A small hydrophobic patch ringed by charged and polar groups poses a double problem: a binder must cover the patch while supplying partners for the groups it shields from water. The site considered here, on a PepSY domain-containing protein from Bradyrhizobium, spreads this mixed chemistry over helix, strand and loop surfaces.

Target sequence: MWLLAAALLALPFAAPARAITSSAAAALTPQDGDSALDVHAVRRELDSFQAAQISLRKAMAIAEALHTGSITADISFDGATEPAVYRVKTMQQNRIWRHAIDAATGEVVGGEAASPLASLDAEDRDNLAVLRALRHRLADAVRVAEHTTSGKAISGGLTRERGKLNFVIVVLAGSDLKEVILEPPGPRRR

Starting 86-residue minibinder: MLEKIKKFLEERGKSEFAKKVEKFLEEVKNAVKDEKFKERLLSELAGYIYSNVELLFSQPHTEEEIDDHLEPILGKAQRYADFQIN

Co-folded model of the target and the binder:
Amino acid sequence: MWLLAAALLALPFAAPARAITSSAAAALTPQDGDSALDVHAVRRELDSFQAAQISLRKAMAIAEALHTGSITADISFDGATEPAVYRVKTMQQNRIWRHAIDAATGEVVGGEAASPLASLDAEDRDNLAVLRALRHRLADAVRVAEHTTSGKAISGGLTRERGKLNFVIVVLAGSDLKEVILEPPGPRRR
Amino acid sequence: MLEKIKKFLEERGKSEFAKKVEKFLEEVKNAVKDEKFKERLLSELAGYIYSNVELLFSQPHTEEEIDDHLEPILGKAQRYADFQIN
């Protein structure tokens, strides 16, 4: 049996993560060393996620359809709200869109919010520029992570190691949360 | 898991790389004595290789591109194994 912890330690595979917004990295893993409340909160999130009717990939597709040509940069399940939603950040040219997608129905919840890419710090802008240039999309990473773990993805986002962009997918496989680090090839210069 | 990796690679014309992966995992298996640690480490290495190889093939690439990207996947797994064992 593998370790049941979000495996992610200070090892080469679990390179220090720096997510664009930290949303994928912060999804359901204890971050700060809060006590037994963190454990109960994680369990409630997992129960809520198991009740969701819309998959993470479906929520990405719904959000991307709202703005033609947009690509997902970050998505996470949020079971702390009623209704439970997927929070999706998509990028289109020089904008970041934020959506909430009802996890039971697939309906877009509330209005969308936009901000210019220029409002992001330099590291986030660089991460998004690399993402735009990759052949692979976050949806590819989610599909691979779900297939290879036989689980359902609960969050997906970006991290960087030494200038190379990685995908970080958190998958619920049985009762275990697994963090899958995927390292797409960088863009080819010609 | 090894059999899934071999099948995936062989179906895509990468039997020589599959042999490298098999040899590597066998070397790790022989280098680790503690059964629980061995099982965890092999599962981690195979999972990493399988996921990243599948991601690589999820988009079209030339043969040169594929070969250039396969070796780093194995290389990182090898470095991780060396760190864990030594």
């Amino acid at each position: 049996m593998w370790l049941l912890a979000a495996a992610l330690l200070a090892l080469p595979f679990a390179a220090p993560a720096r997510a664009i917004t930290s949303s994928a990295a912060a999804a359901l893993t204890p971050q700060d060393g809060d006590s037994a409340l963190d454990v109960h909160a994680v369990r409630r999130e997992l129960d809520s996620f198991q009740a969701a009717q819309i998959s993470l990939r479906k929520a990405m597709a719904i959000a991307e359809a709202l703005h033609t040509g947009s690509i997902t940069a970050d998505i996470s399940f949020d079971g702390a709200t009623e209704p439970a939603v997927y929070r999706v950040k998509t990028m289109q040219q020089n904008r970041i869109w934020r959506h909430a997608i009802d996890a039971a129905t697939g309906e877009v919840v509330g209005g969308e919010a936009a901000s210019p890419l220029a409002s992001l710090d330099a590291e986030d802008r660089d991460n998004l520029a690399v993402l735009r240039a990759l052949r692979h999309r976050l949806a590819d990473a989610v599909r691979v992570a779900e297939h290879t773990t036989s689980g359902k993805a609960i969050s997906g986002g970006l991290t960087r190691e030494r200038g190379k962009l990685n995908f970080v997918i958190v998958v619920l496989a049985g009762s275990d949360l697994k963090e899958v680090i995927l390292e797409p090839p960088g863009p080819r210069r010609r | 898991m090894l059999e899934k990796i071999k099948k995936f690679l062989e179906e895509r014309g990468k039997s020589e790389f599959a042999k490298k992966v098999e040899k590597f995992l066998e070397e790790v298996k022989n280098a680790v004595k503690d059964e629980k640690f061995k099982e965890r480490l092999l599962s981690e290495l195979a999972g990493y290789i399988y996921s990243n190889v599948e991601l690589l093939f999820s988009q079209p690439h030339t043969e040169e591109e594929i070969d250039d990207h396969l070796e780093p996947i194995l290389g990182k797994a090898q470095r991780y194994a060396d760190f864990q064992i030594n």

However plausible they seem, all structures and binding effects here are computed, not measured. The binder initially engages the site through helix 3, helix 4 and the loop between them. Each round mutates the incumbent, the best design so far, and only mutations that improve on it are carried forward.

Were the binder to take on Glu54Val, as in round 1, the predicted result would be a large loss of binding. Glu54, on helix 3, lies against target Val144 and His147 and hydrogen-bonds to the latter. The variant cannot be placed reliably, perhaps because valine lacks both the reach and the polar tip for that bond.

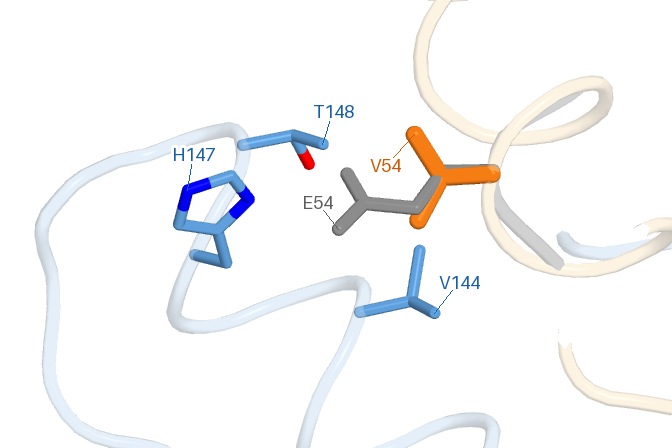
Glu54Val near target Val144, His147 and Thr148, with the old side chain gray, the new one orange and target residues blue. Dashes in these pictures mark polar contacts in a single prediction; only those that persist from model to model count as bonds in the text.

As for Glu44Arg in round 2, the binder ends up with far worse modelled binding. Glu44, also on helix 3, only grazes target Trp2 and Phe13, yet reversing its charge leaves no dependable binding mode. Such faint contacts do not explain the loss.

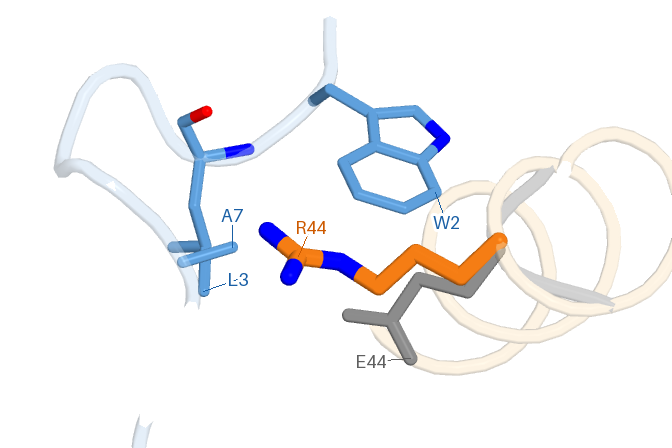
Glu44Arg near target Trp2, Leu3 and Ala7.

Round 3 examines Ser51Gln, which greatly diminishes predicted binding. Ser51 hydrogen-bonds from helix 3 to target Thr148, whereas the variant finds no settled position. Glutamine is also polar, so its extra length is the likelier problem.

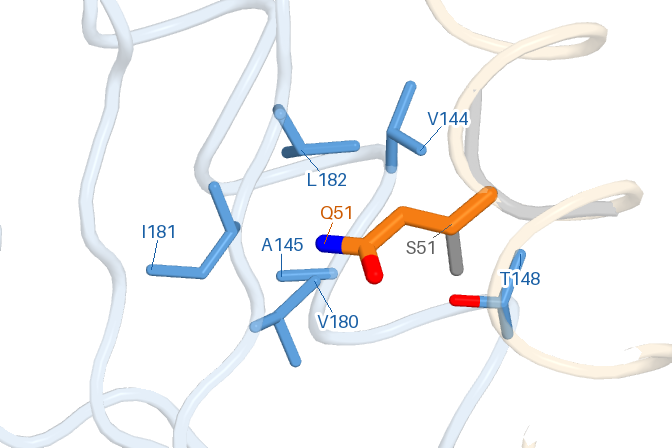
Ser51Gln near target Val144, Thr148 and Leu182.

When round 4 introduces Glu65Gln into the incumbent, computed binding is severely weakened. Glu65, on helix 4, forms a salt bridge with target Arg135, and the variant's placement is uncertain. Glutamine keeps nearly the same shape, which suggests that the negative charge is what matters.

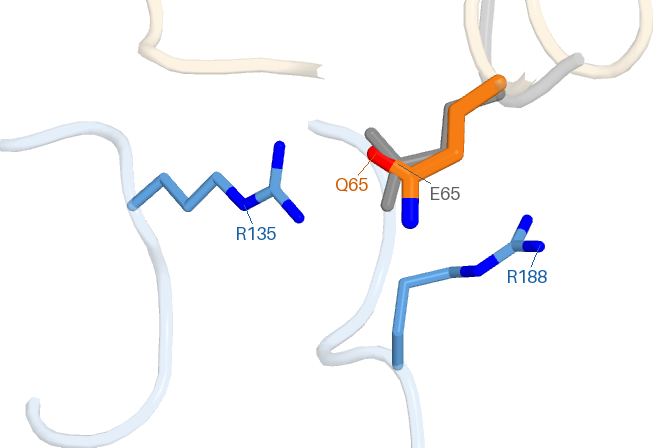
Glu65Gln near target Arg135 and Arg188.

Versus the incumbent, the Tyr48Arg/Ser51Tyr/Ser58Tyr variant of round 5 is expected to be much the weaker binder. Tyr48 rests against target Phe13 and hydrogen-bonds to Glu183, Ser51 bonds to target Thr148, and Ser58 skims target His136, Asp140 and Arg143. No reliable complex emerges. Crowding at position 51 would agree with round 3, but the three mutations are not separated.

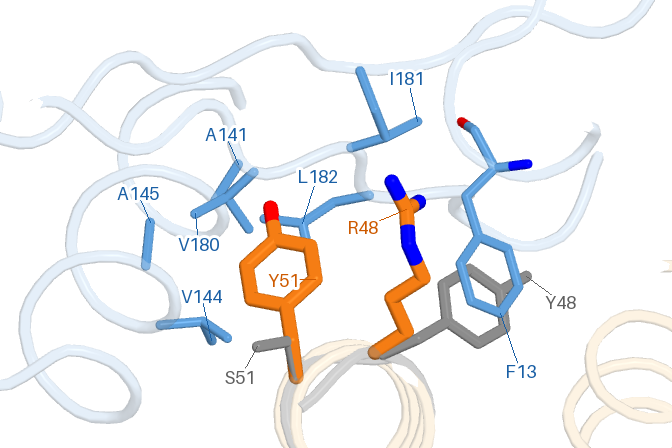
Tyr48Arg/Ser51Tyr near target Phe13, Val144 and Ile181.

After His61Tyr/Asp68Glu/Phe83Arg in round 6, predicted affinity is much higher. In the binder's loop, His61 contacts only target Arg135. Tyr61 keeps that contact, extends over target His136 and Pro185, and hydrogen-bonds to His136. Positions 68 and 83, on helix 4, have no persistent target contact before or after. The longer, hydroxyl-tipped ring is thus the likeliest contributor, although it is not tested alone. All three mutations pass into the new incumbent.

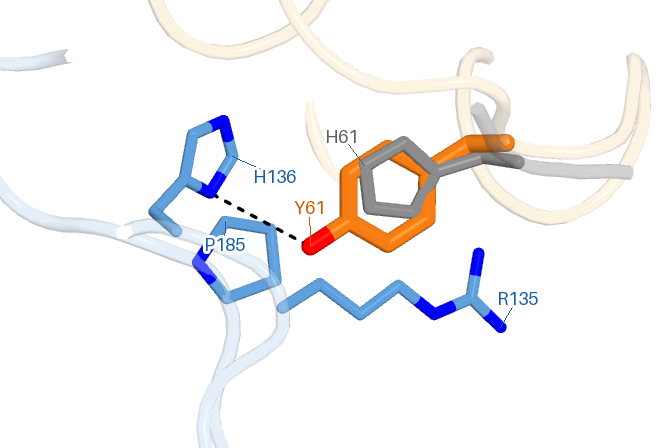
His61Tyr near target Arg135, His136 and Pro185.

Were this incumbent to take on Asn52Ile, as in round 7, modelled binding would fall steeply. Asn52, on helix 3, hydrogen-bonds to the target backbone at Ile181 and Glu183 and touches Leu182. The variant has no well-defined placement. Isoleucine is similar in size but lacks the amide, so it probably leaves those backbone groups without partners.

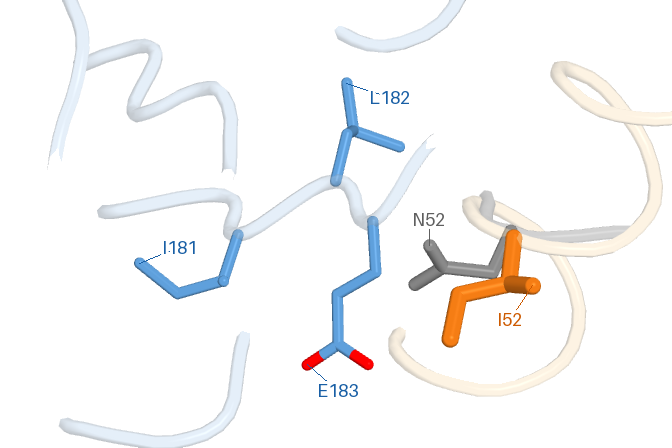
Asn52Ile near target Ile181, Leu182 and Glu183.

As for Glu44Arg/Glu54Gln/Gln59Ser in round 8, predicted binding ends up far worse. Position 44 has no lasting target contact in either form. Gln54 stays against target Val144 but trades the hydrogen bond with His147 for one with Thr148. In the loop, Gln59 lies along target Arg135 and His136 and bonds to Asp140, whereas the shorter Ser59 merely brushes His136. Either lost bond could contribute.

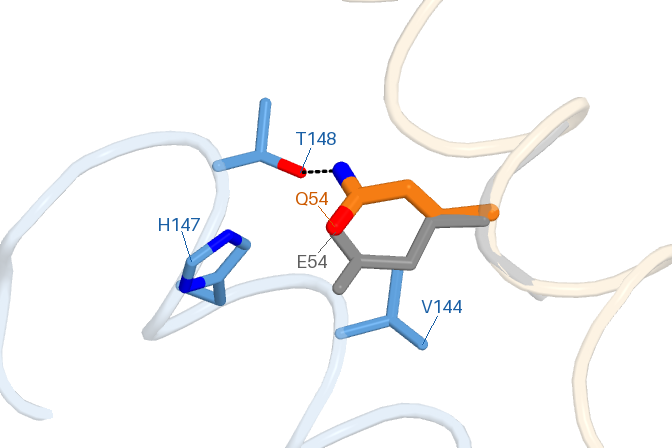
Glu54Gln near target Val144, His147 and Thr148.

Round 9 examines Tyr48Leu/Ala77Thr/Tyr80Trp, and computed binding is sharply diminished. Leucine cannot reproduce the hydrogen bond from Tyr48 to target Glu183, and the variant docks unreliably. Ala77 and Tyr80 make no consistent target contact in the incumbent, though enlarging them might disturb helix 4.

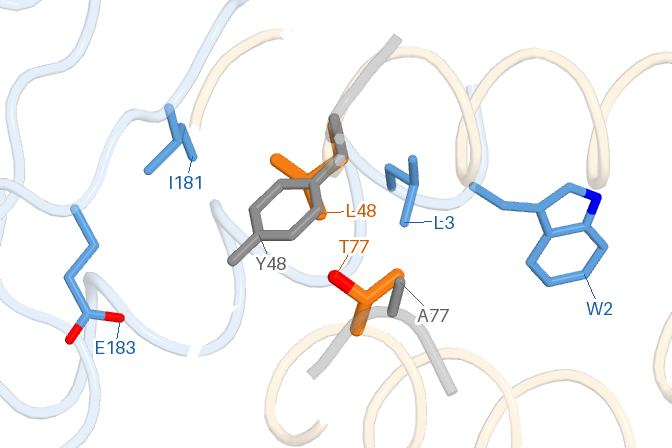
Tyr48Leu/Ala77Thr near target Trp2, Ile181 and Glu183.

When round 10 introduces Leu56Thr/Ser58Leu/Lys76Asn, predicted binding is greatly weakened. The binder shifts, and Thr56 lacks the contact Leu56 makes with target Pro185. Ser58, which in this incumbent hydrogen-bonds to target His136, becomes a leucine against the target's charged Asp140 and Arg143. On helix 4, the salt bridges from Lys76 to target Glu161 and Glu183 give way to a hydrogen bond from Asn76 to Glu183. Each change plausibly worsens the chemical match.

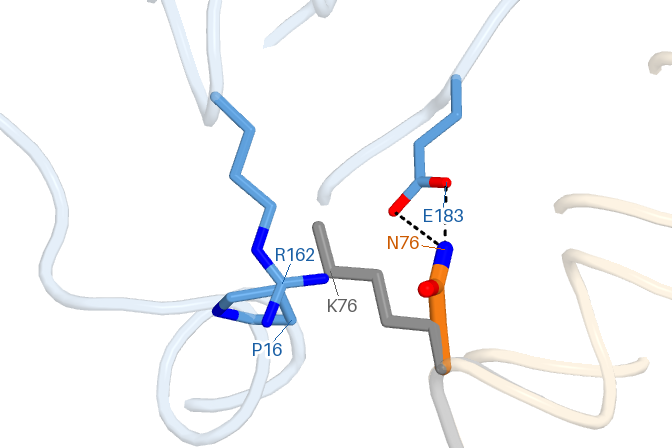
Lys76Asn near target Pro16, Arg162 and Glu183.

Versus the incumbent, Tyr50Asn/Leu55Arg/His69Tyr in round 11 is expected to bind far more weakly. Tyr50 leans on target Thr148 and His69 on target Pro185, while Leu55 nestles among target Val144, Leu182 and Pro184. The variant yields no trustworthy arrangement. Burying arginine's charge in that hydrophobic patch is a likely cost, though the other mutations may share responsibility.

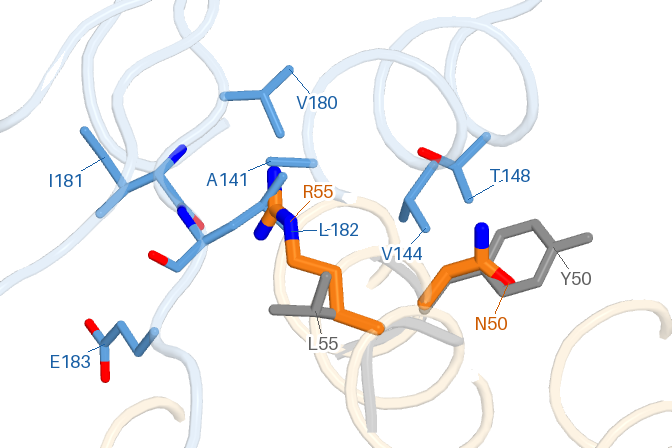
Tyr50Asn/Leu55Arg near target Val144, Thr148 and Leu182.

After Glu44Lys/Glu54Pro/Leu55Phe in round 12, modelled affinity is much lower. Lys44 scarcely reaches target Leu9. Phe55 keeps leucine's contacts and adds target Ala141, Phe167 and Glu183, but Pro54 loses the bond to target His147, the binder moves, and Ser51 loses its bond to target Thr148. Proline may distort helix 3, or the larger ring may displace it. Added contacts at one position need not improve the whole interface.

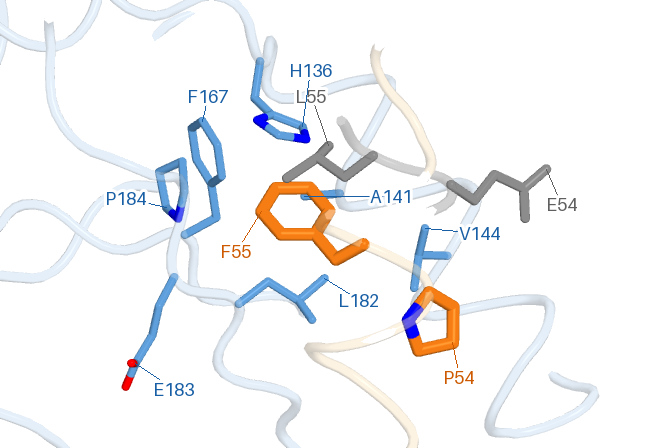
Glu54Pro/Leu55Phe near target Val144, Phe167 and Leu182.

Were the binder to take on His69Arg, as in round 13, the predicted result would be a loss of binding. Arg69, on helix 4, still meets target Pro185, but binder Leu56 no longer does. The long, flexible side chain may unsettle the packing around that proline.

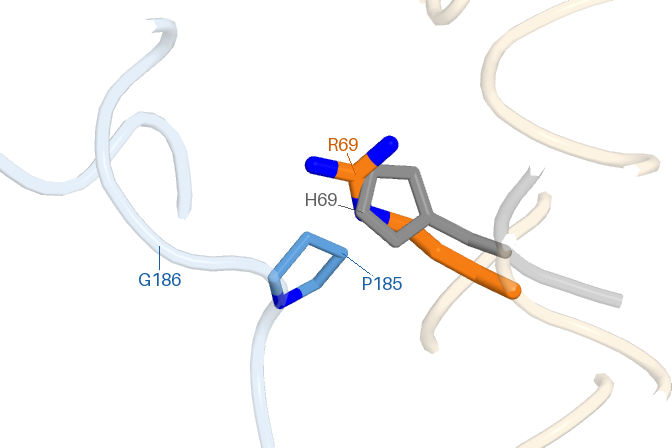
His69Arg near target Pro185 and Gly186.

As for Tyr50Ser/Glu54Arg/Ala77Glu in round 14, computed binding ends up far worse. The mutations remove the ring against target Thr148, reverse the charge facing target His147 and add an acid away from the contact surface. The complex is poorly defined. Losing the hydrogen-bond acceptor at position 54 would fit the earlier rounds, but is not isolated here.

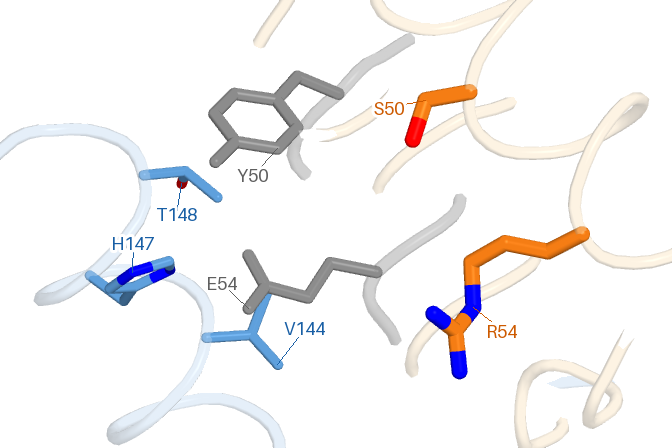
Tyr50Ser/Glu54Arg near target Val144, His147 and Thr148.

Round 15 examines Leu45Gly/Tyr48Glu/Ser58Asn, which strongly diminishes predicted binding. Tyr48 and Ser58 hydrogen-bond to target Glu183 and His136 respectively, and the variant has no clear binding mode. Glu48 may repel the target's Glu183, while glycine may loosen helix 3 even though Leu45 has no regular target contact.

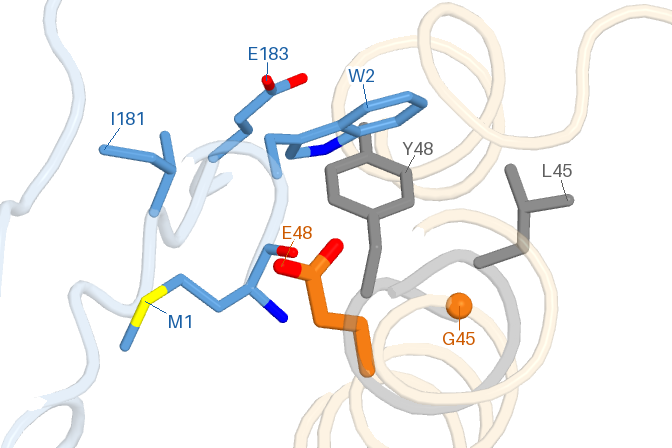
Leu45Gly/Tyr48Glu near target Trp2, Ile181 and Glu183.

When round 16 introduces Pro72Tyr into the incumbent, predicted binding improves. Pro72, on helix 4, makes no sustained target contact, whereas Tyr72 lies against target Lys164 and Glu183 and hydrogen-bonds to the latter. His69 also gains a bond to the target's Glu183 backbone, although Glu54 slips off target Val144. The benefit may come from the new contacts, from ridding the helix of a proline, or both. The mutation is kept.

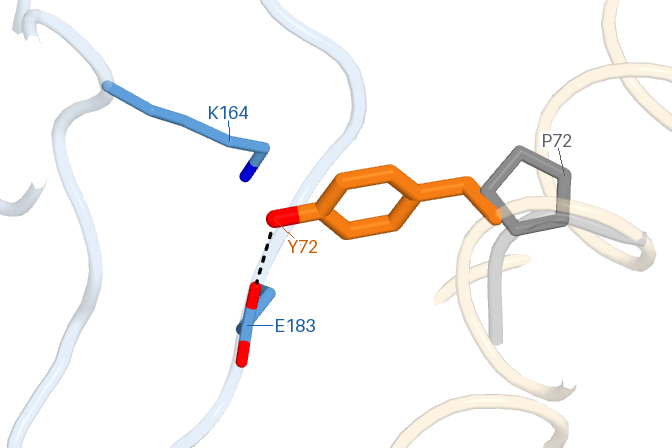
Pro72Tyr near target Lys164 and Glu183.

The best design overall carries His61Tyr/Asp68Glu/Pro72Tyr/Phe83Arg and is predicted to bind far better than the starting binder.

Final sequence: MLEKIKKFLEERGKSEFAKKVEKFLEEVKNAVKDEKFKERLLSELAGYIYSNVELLFSQPYTEEEIDEHLEYILGKAQRYADRQIN

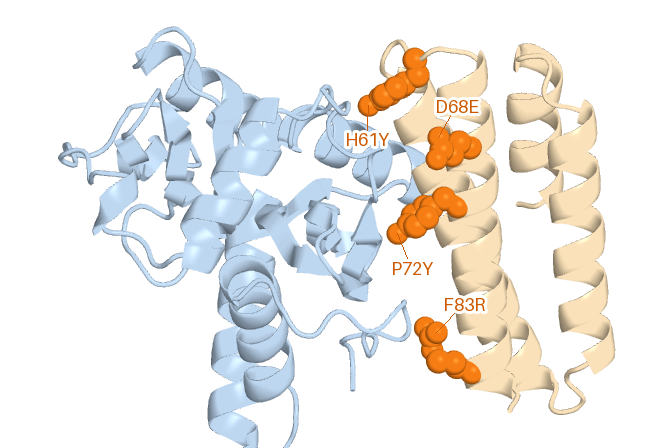
The final complex, with the target pale blue, the binder pale orange and side chains that differ from the start as orange spheres.

The predictions favor a binder that covers the target's Val144, Leu182 and Pro184 with a medium-sized hydrophobic residue, Leu55, and surrounds it with closely fitted polar groups. Single mutations support a small hydroxyl side chain at binder position 51 for target Thr148, an amide at 52 for the target backbone, glutamate at 54 for target His147, a negative charge at 65 for target Arg135, and tyrosine at 72 for target Lys164 and Glu183. They also favor histidine over arginine at 69. Combined mutations suggest, less firmly, keeping the binder's Tyr48 and Lys76 by target Glu183, Tyr50 on target Thr148, Leu56 on target Pro185, and Ser58, Gln59 and Tyr61 around target His136.

The predictions disfavor hydrophobic replacements for hydrogen-bonding residues, bulk at 51, neutralized salt bridges and, for unclear reasons, arginine at 44. Charge at 55 and proline or glycine within helix 3 are probably best avoided too. Both modelled gains preserve the central residues and include a tyrosine at the rim, where one side chain can both pack and hydrogen-bond.